# Mutating a nanobody against a metalloprotease

The target is a metalloprotease, or possibly one domain of it: MRIQVSRTGGFAGIARDGEVETSGRADASEWEALAEAAVGASPGGRPAGVPDGFRYRITVGDRTVDCADPRLTEAQRTLISRVLKEGA

The starting nanobody, numbered sequentially rather than by an antibody scheme: QVQLVESGGGVVQPGRSLRLSCAASGFISRISAIGWYRQAPGKQRELVASILPRSGSTNYADSVKGRFTISRDNSKNTMYLQMNSLKPEDTAVYYCATDYEYDYIMSLYWGQGTQVTVSS

Modelled complex:
Amino acid sequence: MRIQVSRTGGFAGIARDGEVETSGRADASEWEALAEAAVGASPGGRPAGVPDGFRYRITVGDRTVDCADPRLTEAQRTLISRVLKEGA
Amino acid sequence: QVQLVESGGGVVQPGRSLRLSCAASGFISRISAIGWYRQAPGKQRELVASILPRSGSTNYADSVKGRFTISRDNSKNTMYLQMNSLKPEDTAVYYCATDYEYDYIMSLYWGQGTQVTVSS
């Protein structure tokens, strides 16, 4: 399972990306459960009228979810943090 | 959390100078970028200047390049915007802002704003 996260926004213009391939990982089932929870959540609200707000795009296989702070679910926040921390 | 307090606004004549200050408190080590925005009446808030704390790299809007200078005093956790050769079109509320990072999640924080009025 391929899990990708992109973070965009802010006034500094610095994007950040991460990617994890779960195939062959000892922790694959943990990653896959977290990814399913993150993309199964209802889409959070769109960033409302705040210039240069931060946005996240989560891609799990063929599914993509756009989400943004402060409407990130706990699963989305956890997945984003782990992918950006640990992914290549 | 981080807290931002602006000061230094006022009323000045065209061609004069002002220095804005932004004092930061709280978890300031988590700040990844610091900037100044401005909002004139009836207009959208626009980025004026920014600085990356670690590299010192700066960026300016074309309308202020050569006239405004952003700087930091790390010992005071304070950022400054030196505004020279002020023009009536620089009249706006000026906001200090930070890109704040916690556990790879980014947030944008704002101060309360300080009014700058340039009038003849």
């Amino acid at each position: 399972m391929r899990i990708q996260v992109s973070r965009t926004g802010g006034f500094a213009g610095i994007a950040r990306d991460g990617e994890v391939e779960t195939s062959g990982r000892a922790d694959a089932s943990e990653w896959e459960a977290l990814a399913e929870a993150a993309v199964g959540a209802s889409p959070g609200g769109r960033p409302a009228g705040v210039p240069d707000g931060f946005r996240y795009r989560i891609t799990v296989g063929d599914r993509t979810v756009d989400c943004a702070d402060p409407r990130l679910t706990e699963a989305q926040r956890t997945l984003i943090s782990r992918v950006l921390k640990e992914g290549a | 959390q981080v807290q931002l307090v602006e000061s230094g606004g006022g009323v000045v004549q065209p061609g004069r100078s002002l220095r804005l200050s932004c004092a930061a408190s709280g978890f300031i080590s988590r700040i990844s970028a610091i900037g100044w925005y401005r909002q004139a009446p009836g207009k959208q808030r626009e980025l004026v200047a920014s600085i990356l704390p670690r590299s010192g790299s700066t960026n300016y809007a074309d309308s202020v390049k050569g006239r405004f200078t952003i700087s930091r005093d790390n010992s005071k956790n304070t950022m400054y915007l030196q505004m020279n050769s002020l023009k009536p079109e620089d009249t706006a509320v000026y906001y200090c802002a930070t890109d704040y990072e916690y556990d790879y999640i980014m947030s944008l924080y704002w101060g309360q704003g300080t009014q700058v009025t340039v009038s003849s």

Every structure and effect on binding described here is computed, not measured.

## Variant 1: Met34 and Arg107

Methionine in place of Ile34, with arginine in place of Ser107, is predicted to be neutral. In the binder's CDR1 loop, either side chain at 34 only grazes target Phe11. In CDR3, Arg107 turns a marginal contact with target Asp69 into a salt bridge, yet brings no evident gain, perhaps because pairing charges costs them some hydration. The starting design remains the incumbent.

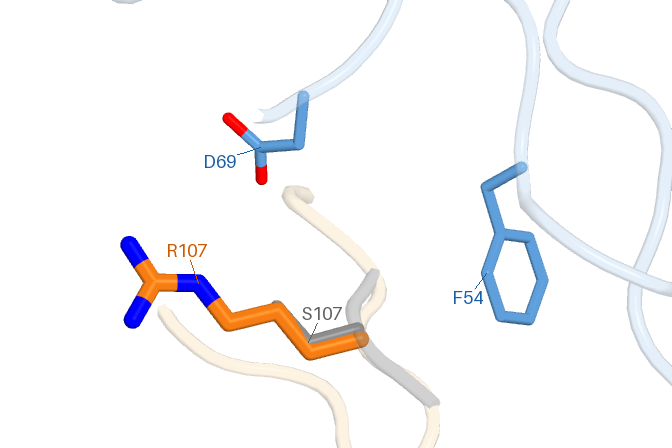
Arginine in place of Ser107 near target Phe54 and Asp69, with the old side chain gray, the new one orange and target residues blue. Only one of the repeated predictions is pictured each time, with dashes for its possible hydrogen bonds; some don't hold up in repeat predictions, and the text doesn't count them.

## Variant 2: Ser99 and Val108

Serine in place of Asp99 and valine in place of Leu108 make a far poorer predicted binder. In the incumbent, Asp99 lies against target Gly10, Phe11 and Phe54 and hydrogen-bonds to the Phe11 backbone, while Leu108 also touches Phe11. Shortening both may undermine this patch, but the variant has no reliable modelled placement to inspect.

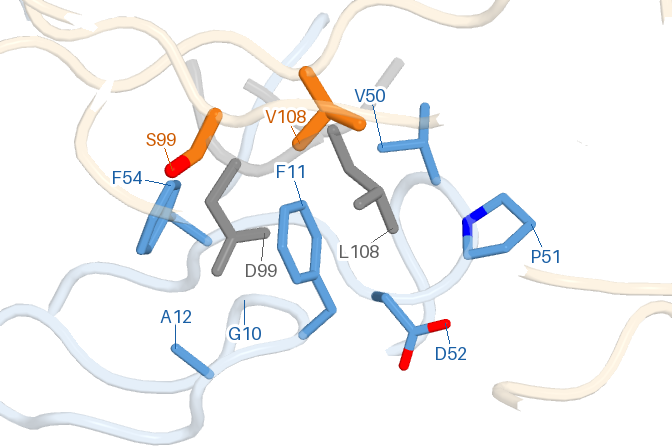
Serine in place of Asp99 and valine in place of Leu108, with target Gly10, Phe11 and Phe54.

## Variant 3: Leu34 and Trp105

With leucine in place of Ile34 and tryptophan in place of Ile105, the nanobody underperforms badly in silico. Ile105 normally nestles against target Leu72 and the helical residues Arg77 and Ile80. An indole ring may be too large there, although the variant's position on the target is uncertain and Leu34 could contribute.

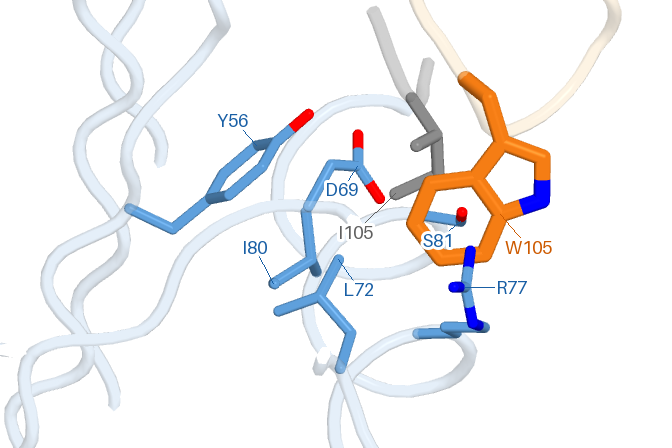
Tryptophan in place of Ile105, with target Leu72, Arg77 and Ile80.

## Variant 4: Ala106 and Ile108

Alanine in place of Met106, together with isoleucine in place of Leu108, is expected to enhance affinity. Alanine keeps methionine's contacts with target Arg7 and Phe54 and its backbone hydrogen bond to target Tyr56, so the long side chain looks dispensable. Residue 108 shifts from target Phe11 to Asp52 and Phe54. Elsewhere, binder Arg45 meets target Pro51, and binder Glu101 gains a salt bridge to target Arg16. Both mutations pass into the new incumbent.

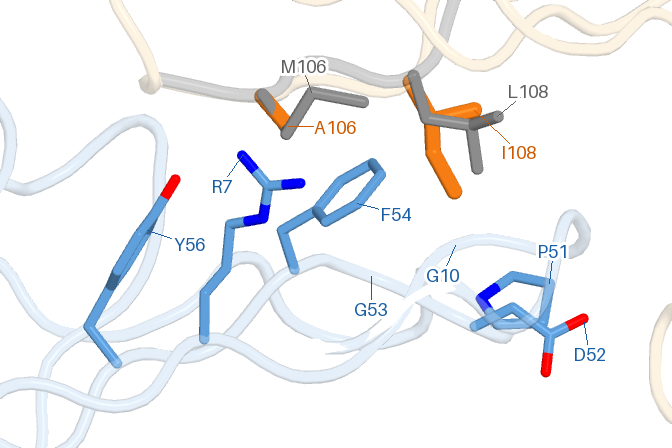
Alanine in place of Met106 and isoleucine in place of Leu108, with target Arg7, Asp52, Phe54 and Tyr56.

## Variant 5: Met106 and Thr107

Methionine in place of Ala106, plus threonine in place of Ser107, is predicted to be harmful. Residue 106 keeps its partners, but threonine lacks the hydrogen bond that serine now makes to target Asp69. The binder also loses contacts with target Ala12 and the bridge to target Arg16, suggesting that added bulk shifts the loop.

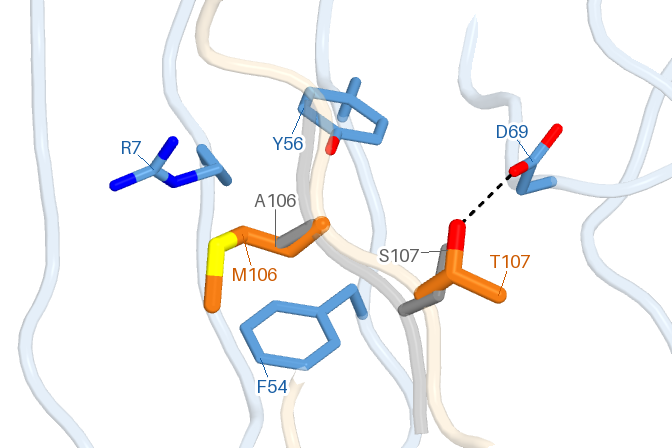
Methionine in place of Ala106 and threonine in place of Ser107, with target Arg7, Phe54 and Asp69.

## Variant 6: Ile107 and Thr108

Isoleucine in place of Ser107 and threonine in place of Ile108 give a poorer predicted binder. Ile107 rests on target Asp69 but has no hydroxyl to bond with it. The smaller, more polar Thr108 only brushes target Asp52 and Phe54, and binder Trp110 parts from target Val50. Either mutation could be responsible.

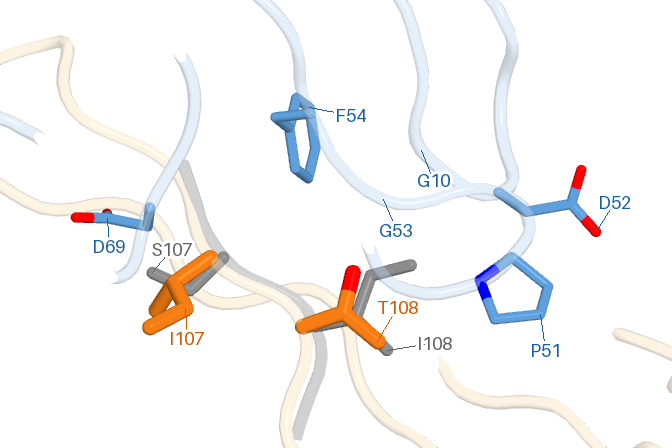
Isoleucine in place of Ser107 and threonine in place of Ile108, with target Asp52, Phe54 and Asp69.

## Variant 7: Thr32 and Glu99

Carrying threonine in place of Ser32 and glutamate in place of Asp99, this variant outperforms the incumbent in silico. Thr32 just reaches target Ile14, where serine had no steady contact. Glu99 retains aspartate's partners, including hydrogen bonds to the target backbone at Phe11 and Ala12. Its extra length may let CDR3 settle better: Glu101 now also lies along target Arg16, and Ile108 reaches target Phe11, although binder Leu52 leaves target Ala12. This becomes the incumbent.

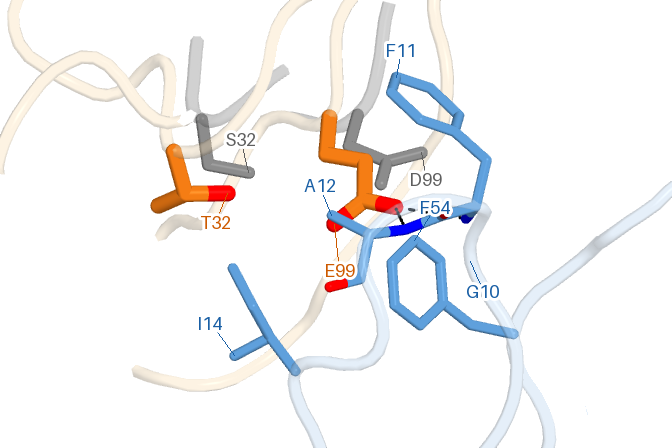
Threonine in place of Ser32 and glutamate in place of Asp99, with target Phe11, Ala12 and Ile14.

## Variant 8: Phe106 and Leu107

Phenylalanine in place of Ala106, with leucine in place of Ser107, is expected to reduce affinity sharply. The ring finds no new partner, and leucine sets a nonpolar group against the charged target Asp69. Binder Glu101 loses its salt bridge to target Arg7 and its packing against target Arg16, plausibly through crowding.

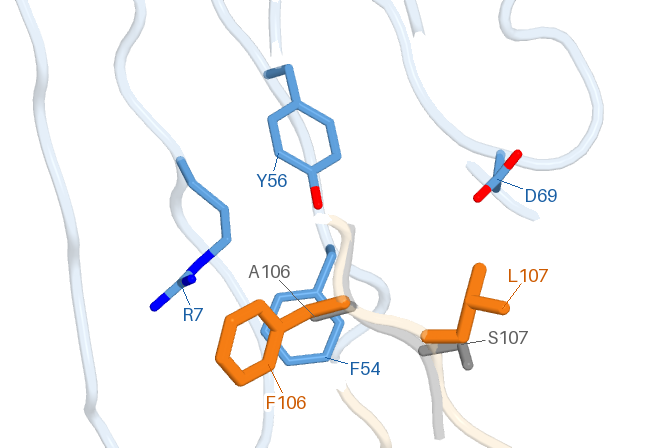
Phenylalanine in place of Ala106 and leucine in place of Ser107, with target Arg7, Phe54 and Asp69.

## Variant 9: Thr107 and Lys108

Threonine in place of Ser107 and lysine in place of Ile108 are together predicted to be deleterious. Thr107 touches target Asp69, and Lys108 makes a backbone hydrogen bond to it. Lysine stays on target Phe11 but gives up Phe54, while Glu99 loses its bond to target Ala12. The new contacts apparently fail to repay those losses.

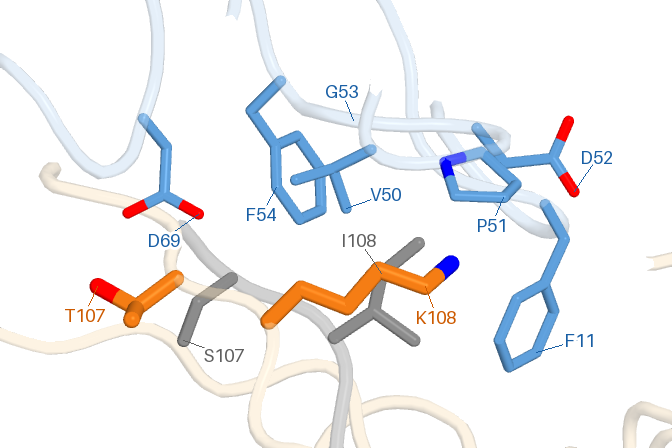
Threonine in place of Ser107 and lysine in place of Ile108, with target Phe11, Phe54 and Asp69.

## Variant 10: Met33 and Leu98

Methionine in place of Ala33 and leucine in place of Thr98 yield a much poorer predicted binder. As before, residue 33 sits against target Phe11 and residue 98 skims it. Hydrogen bonds change elsewhere: those to target Asp52 and Ala12 vanish, while others to target Asp69 and Pro51 appear. Larger side chains around Phe11 may be reseating the nanobody.

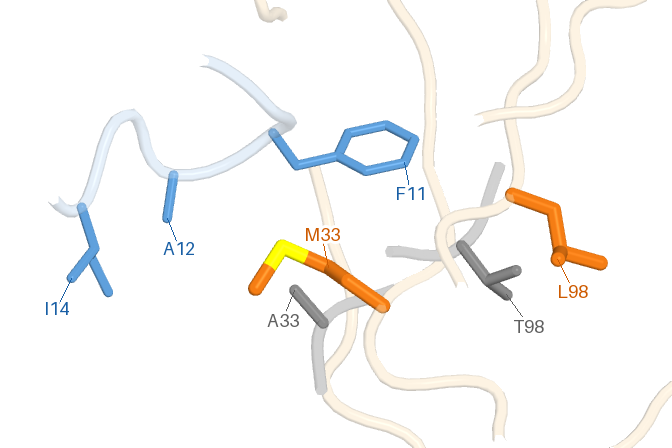
Methionine in place of Ala33 and leucine in place of Thr98, with target Phe11, Ala12 and Ile14.

## Variant 11: Met106 and Leu108

Restoring methionine in place of Ala106 and leucine in place of Ile108 is expected to reduce affinity. Leu108 trades target Phe54 for Asp52. Met106 has the same partners as alanine, but binder Glu101 lets go of target Arg16. The advantage of the pair introduced in variant 4 thus holds with Thr32 and Glu99 present.

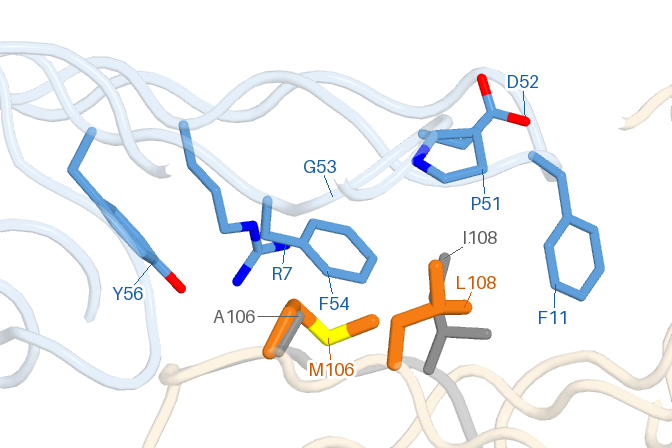
Methionine in place of Ala106 and leucine in place of Ile108, with target Arg7, Phe11, Asp52 and Phe54.

## Variant 12: Asn32 and Ala99

Asparagine in place of Thr32, combined with alanine in place of Glu99, is predicted to be very harmful. Asn32 makes fuller contact with target Ile14. Alanine still touches target Phe11 and Phe54, but loses Gly10 and the hydrogen bonds to the target backbone. Removing that polar anchor seems the likelier cause.

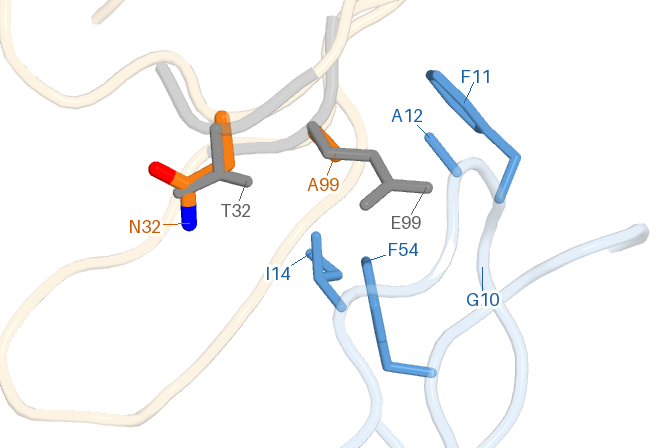
Asparagine in place of Thr32 and alanine in place of Glu99, with target Gly10, Phe11, Ala12 and Ile14.

## Variant 13: Tyr97 and Ile107

The variant with tyrosine in place of Ala97 and isoleucine in place of Ser107 underperforms severely in silico. The incumbent's Ala97 abuts target Phe11, so a rigid ring may take up space that Phe11 needs. With no trustworthy model of this complex, that remains a guess, and Ile107 may share the blame.

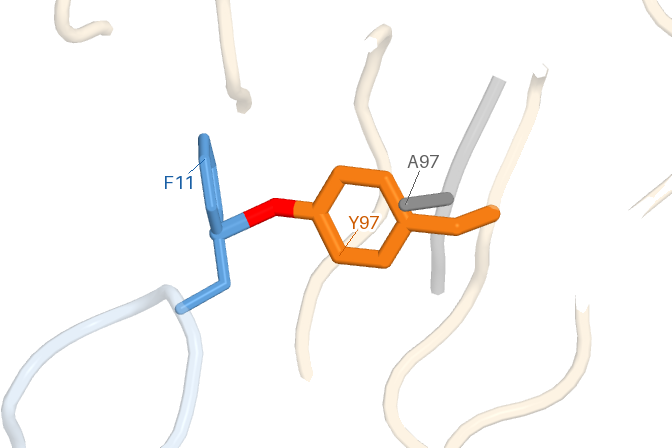
Tyrosine in place of Ala97, with target Phe11.

## Variant 14: Asp99 and Leu108

Aspartate in place of Glu99, alongside leucine in place of Ile108, is predicted to be deleterious. Aspartate preserves the bonds to the target backbone, but leucine again misses target Phe54, and Glu101 no longer lies along target Arg16. A regained hydrogen bond from Ser107 to target Asp69 does not appear to compensate.

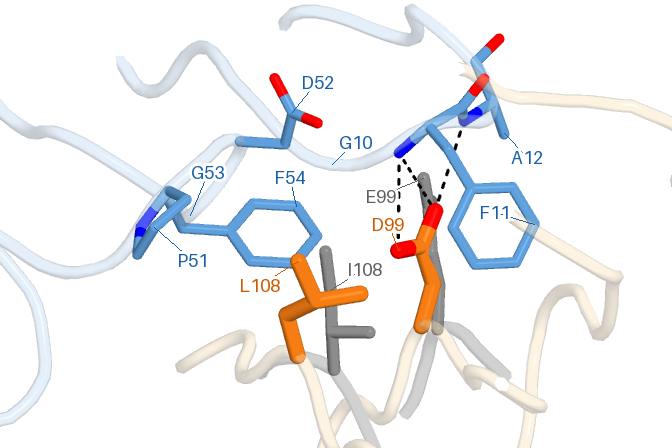
Aspartate in place of Glu99 and leucine in place of Ile108, with target Phe11, Ala12 and Phe54.

## Variant 15: Asp99 and Asn107

Aspartate in place of Glu99, now with asparagine in place of Ser107, is predicted to be harmless. Asp99 keeps glutamate's contacts and Asn107 hydrogen-bonds to target Asp69, while Ala97 and Ile108 slip off target Phe11. Either the shorter acid costs little or asparagine offsets the cost. The incumbent stays.

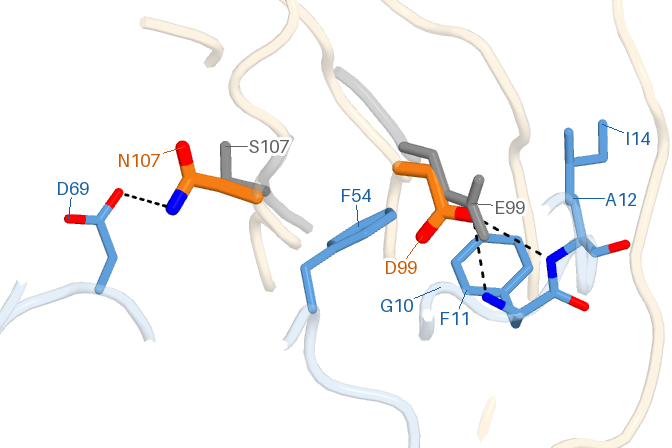
Aspartate in place of Glu99 and asparagine in place of Ser107, with target Phe11, Ala12 and Asp69.

## Variant 16: Tyr99 and Val106

Tyrosine in place of Glu99 and valine in place of Ala106 are expected to reduce affinity greatly. Tyrosine keeps the bond to the target backbone at Phe11 but swaps Ala12 for Asp52. Valine matches alanine's contacts, yet Glu101 disengages from target Arg16. Extra bulk at either position could distort CDR3.

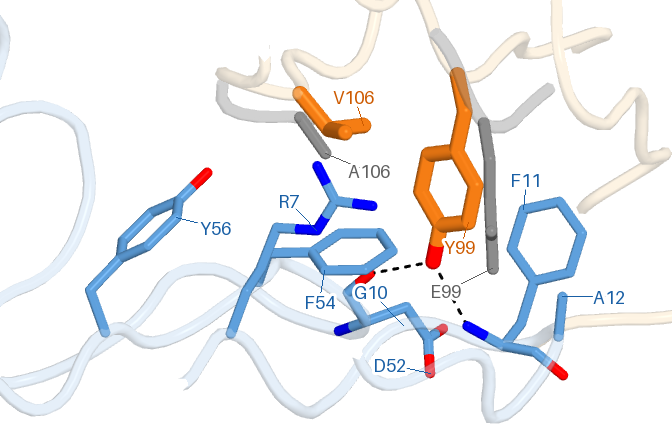
Tyrosine in place of Glu99 and valine in place of Ala106, with target Arg7, Phe11, Ala12 and Asp52.

## Variant 17: Phe34 and Leu97

Phenylalanine in place of Ile34 and leucine in place of Ala97 leave predicted affinity about level. Residue 34 remains peripheral, and Leu97 maintains contact with target Phe11 as Ile108 loses it. Position 97 therefore seems to have room for a flexible aliphatic group. Neither mutation is carried forward.

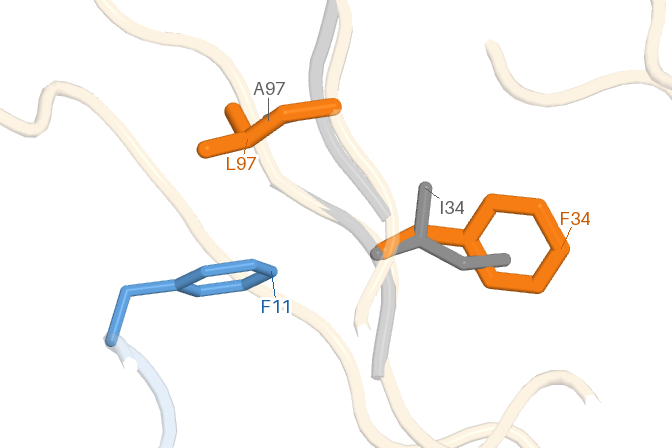
Phenylalanine in place of Ile34 and leucine in place of Ala97, with target Phe11.

## Variant 18: Asp99 and Met106

Aspartate in place of Glu99 and methionine in place of Ala106 produce a far poorer predicted binder. Asp99 keeps its bond to target Phe11 but drops the one to Ala12, and Ile108 loses Phe11. Met106 retains alanine's contacts while Glu101 once more separates from target Arg16, suggesting that size at 106 acts indirectly through the loop.

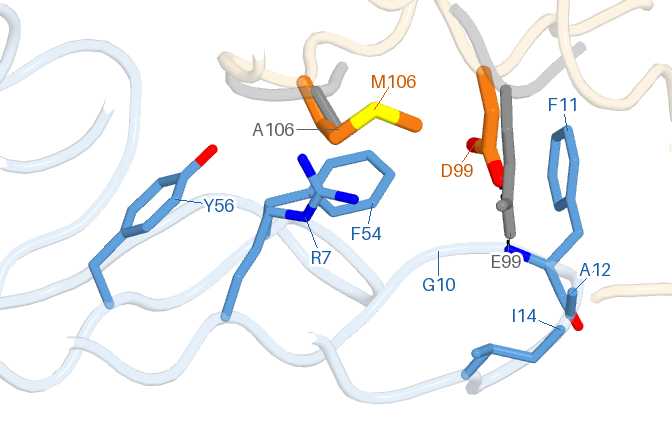
Aspartate in place of Glu99 and methionine in place of Ala106, with target Arg7, Phe11, Ala12 and Phe54.

## The final design

The best design overall is variant 7: QVQLVESGGGVVQPGRSLRLSCAASGFISRITAIGWYRQAPGKQRELVASILPRSGSTNYADSVKGRFTISRDNSKNTMYLQMNSLKPEDTAVYYCATEYEYDYIASIYWGQGTQVTVSS

It carries Thr32, Glu99, Ala106 and Ile108 and is a far better predicted binder than the start, though confidence in its modelled interface is only moderate.

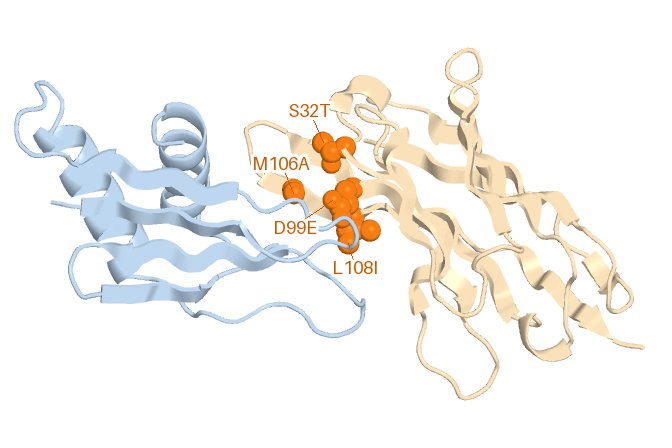
The final complex, with the target pale blue, the binder pale orange and side chains that differ from the start as orange spheres.

## What this target wants from a binder

Because mutations come in pairs, preferences at single positions are inferences. The predictions favor surrounding target Phe11 with binder Ala33, Tyr37, Leu47, Ser50 and Ala97. They favor an acid at 99 that bonds to the neighboring target backbone, probably glutamate over aspartate, and a nonpolar isoleucine at 108 spanning target Phe11 and Phe54.

They also favor a small alanine at 106, where every enlargement coincides with Glu101 losing a salt bridge to target Arg7 or Arg16. Binder Asp103, Tyr104 and Ala106 supply backbone hydrogen bonds, while aromatic Tyr104 and aliphatic Ile105 cover the target helix.

Position 34 appears tolerant, and 107 can accept arginine or asparagine facing target Asp69. The predictions disfavor variants with bulk at 33 and 98 together, large rings at 97 or 105, a nonacidic residue at 99, threonine or nonpolar groups at 107, or polar groups at 108.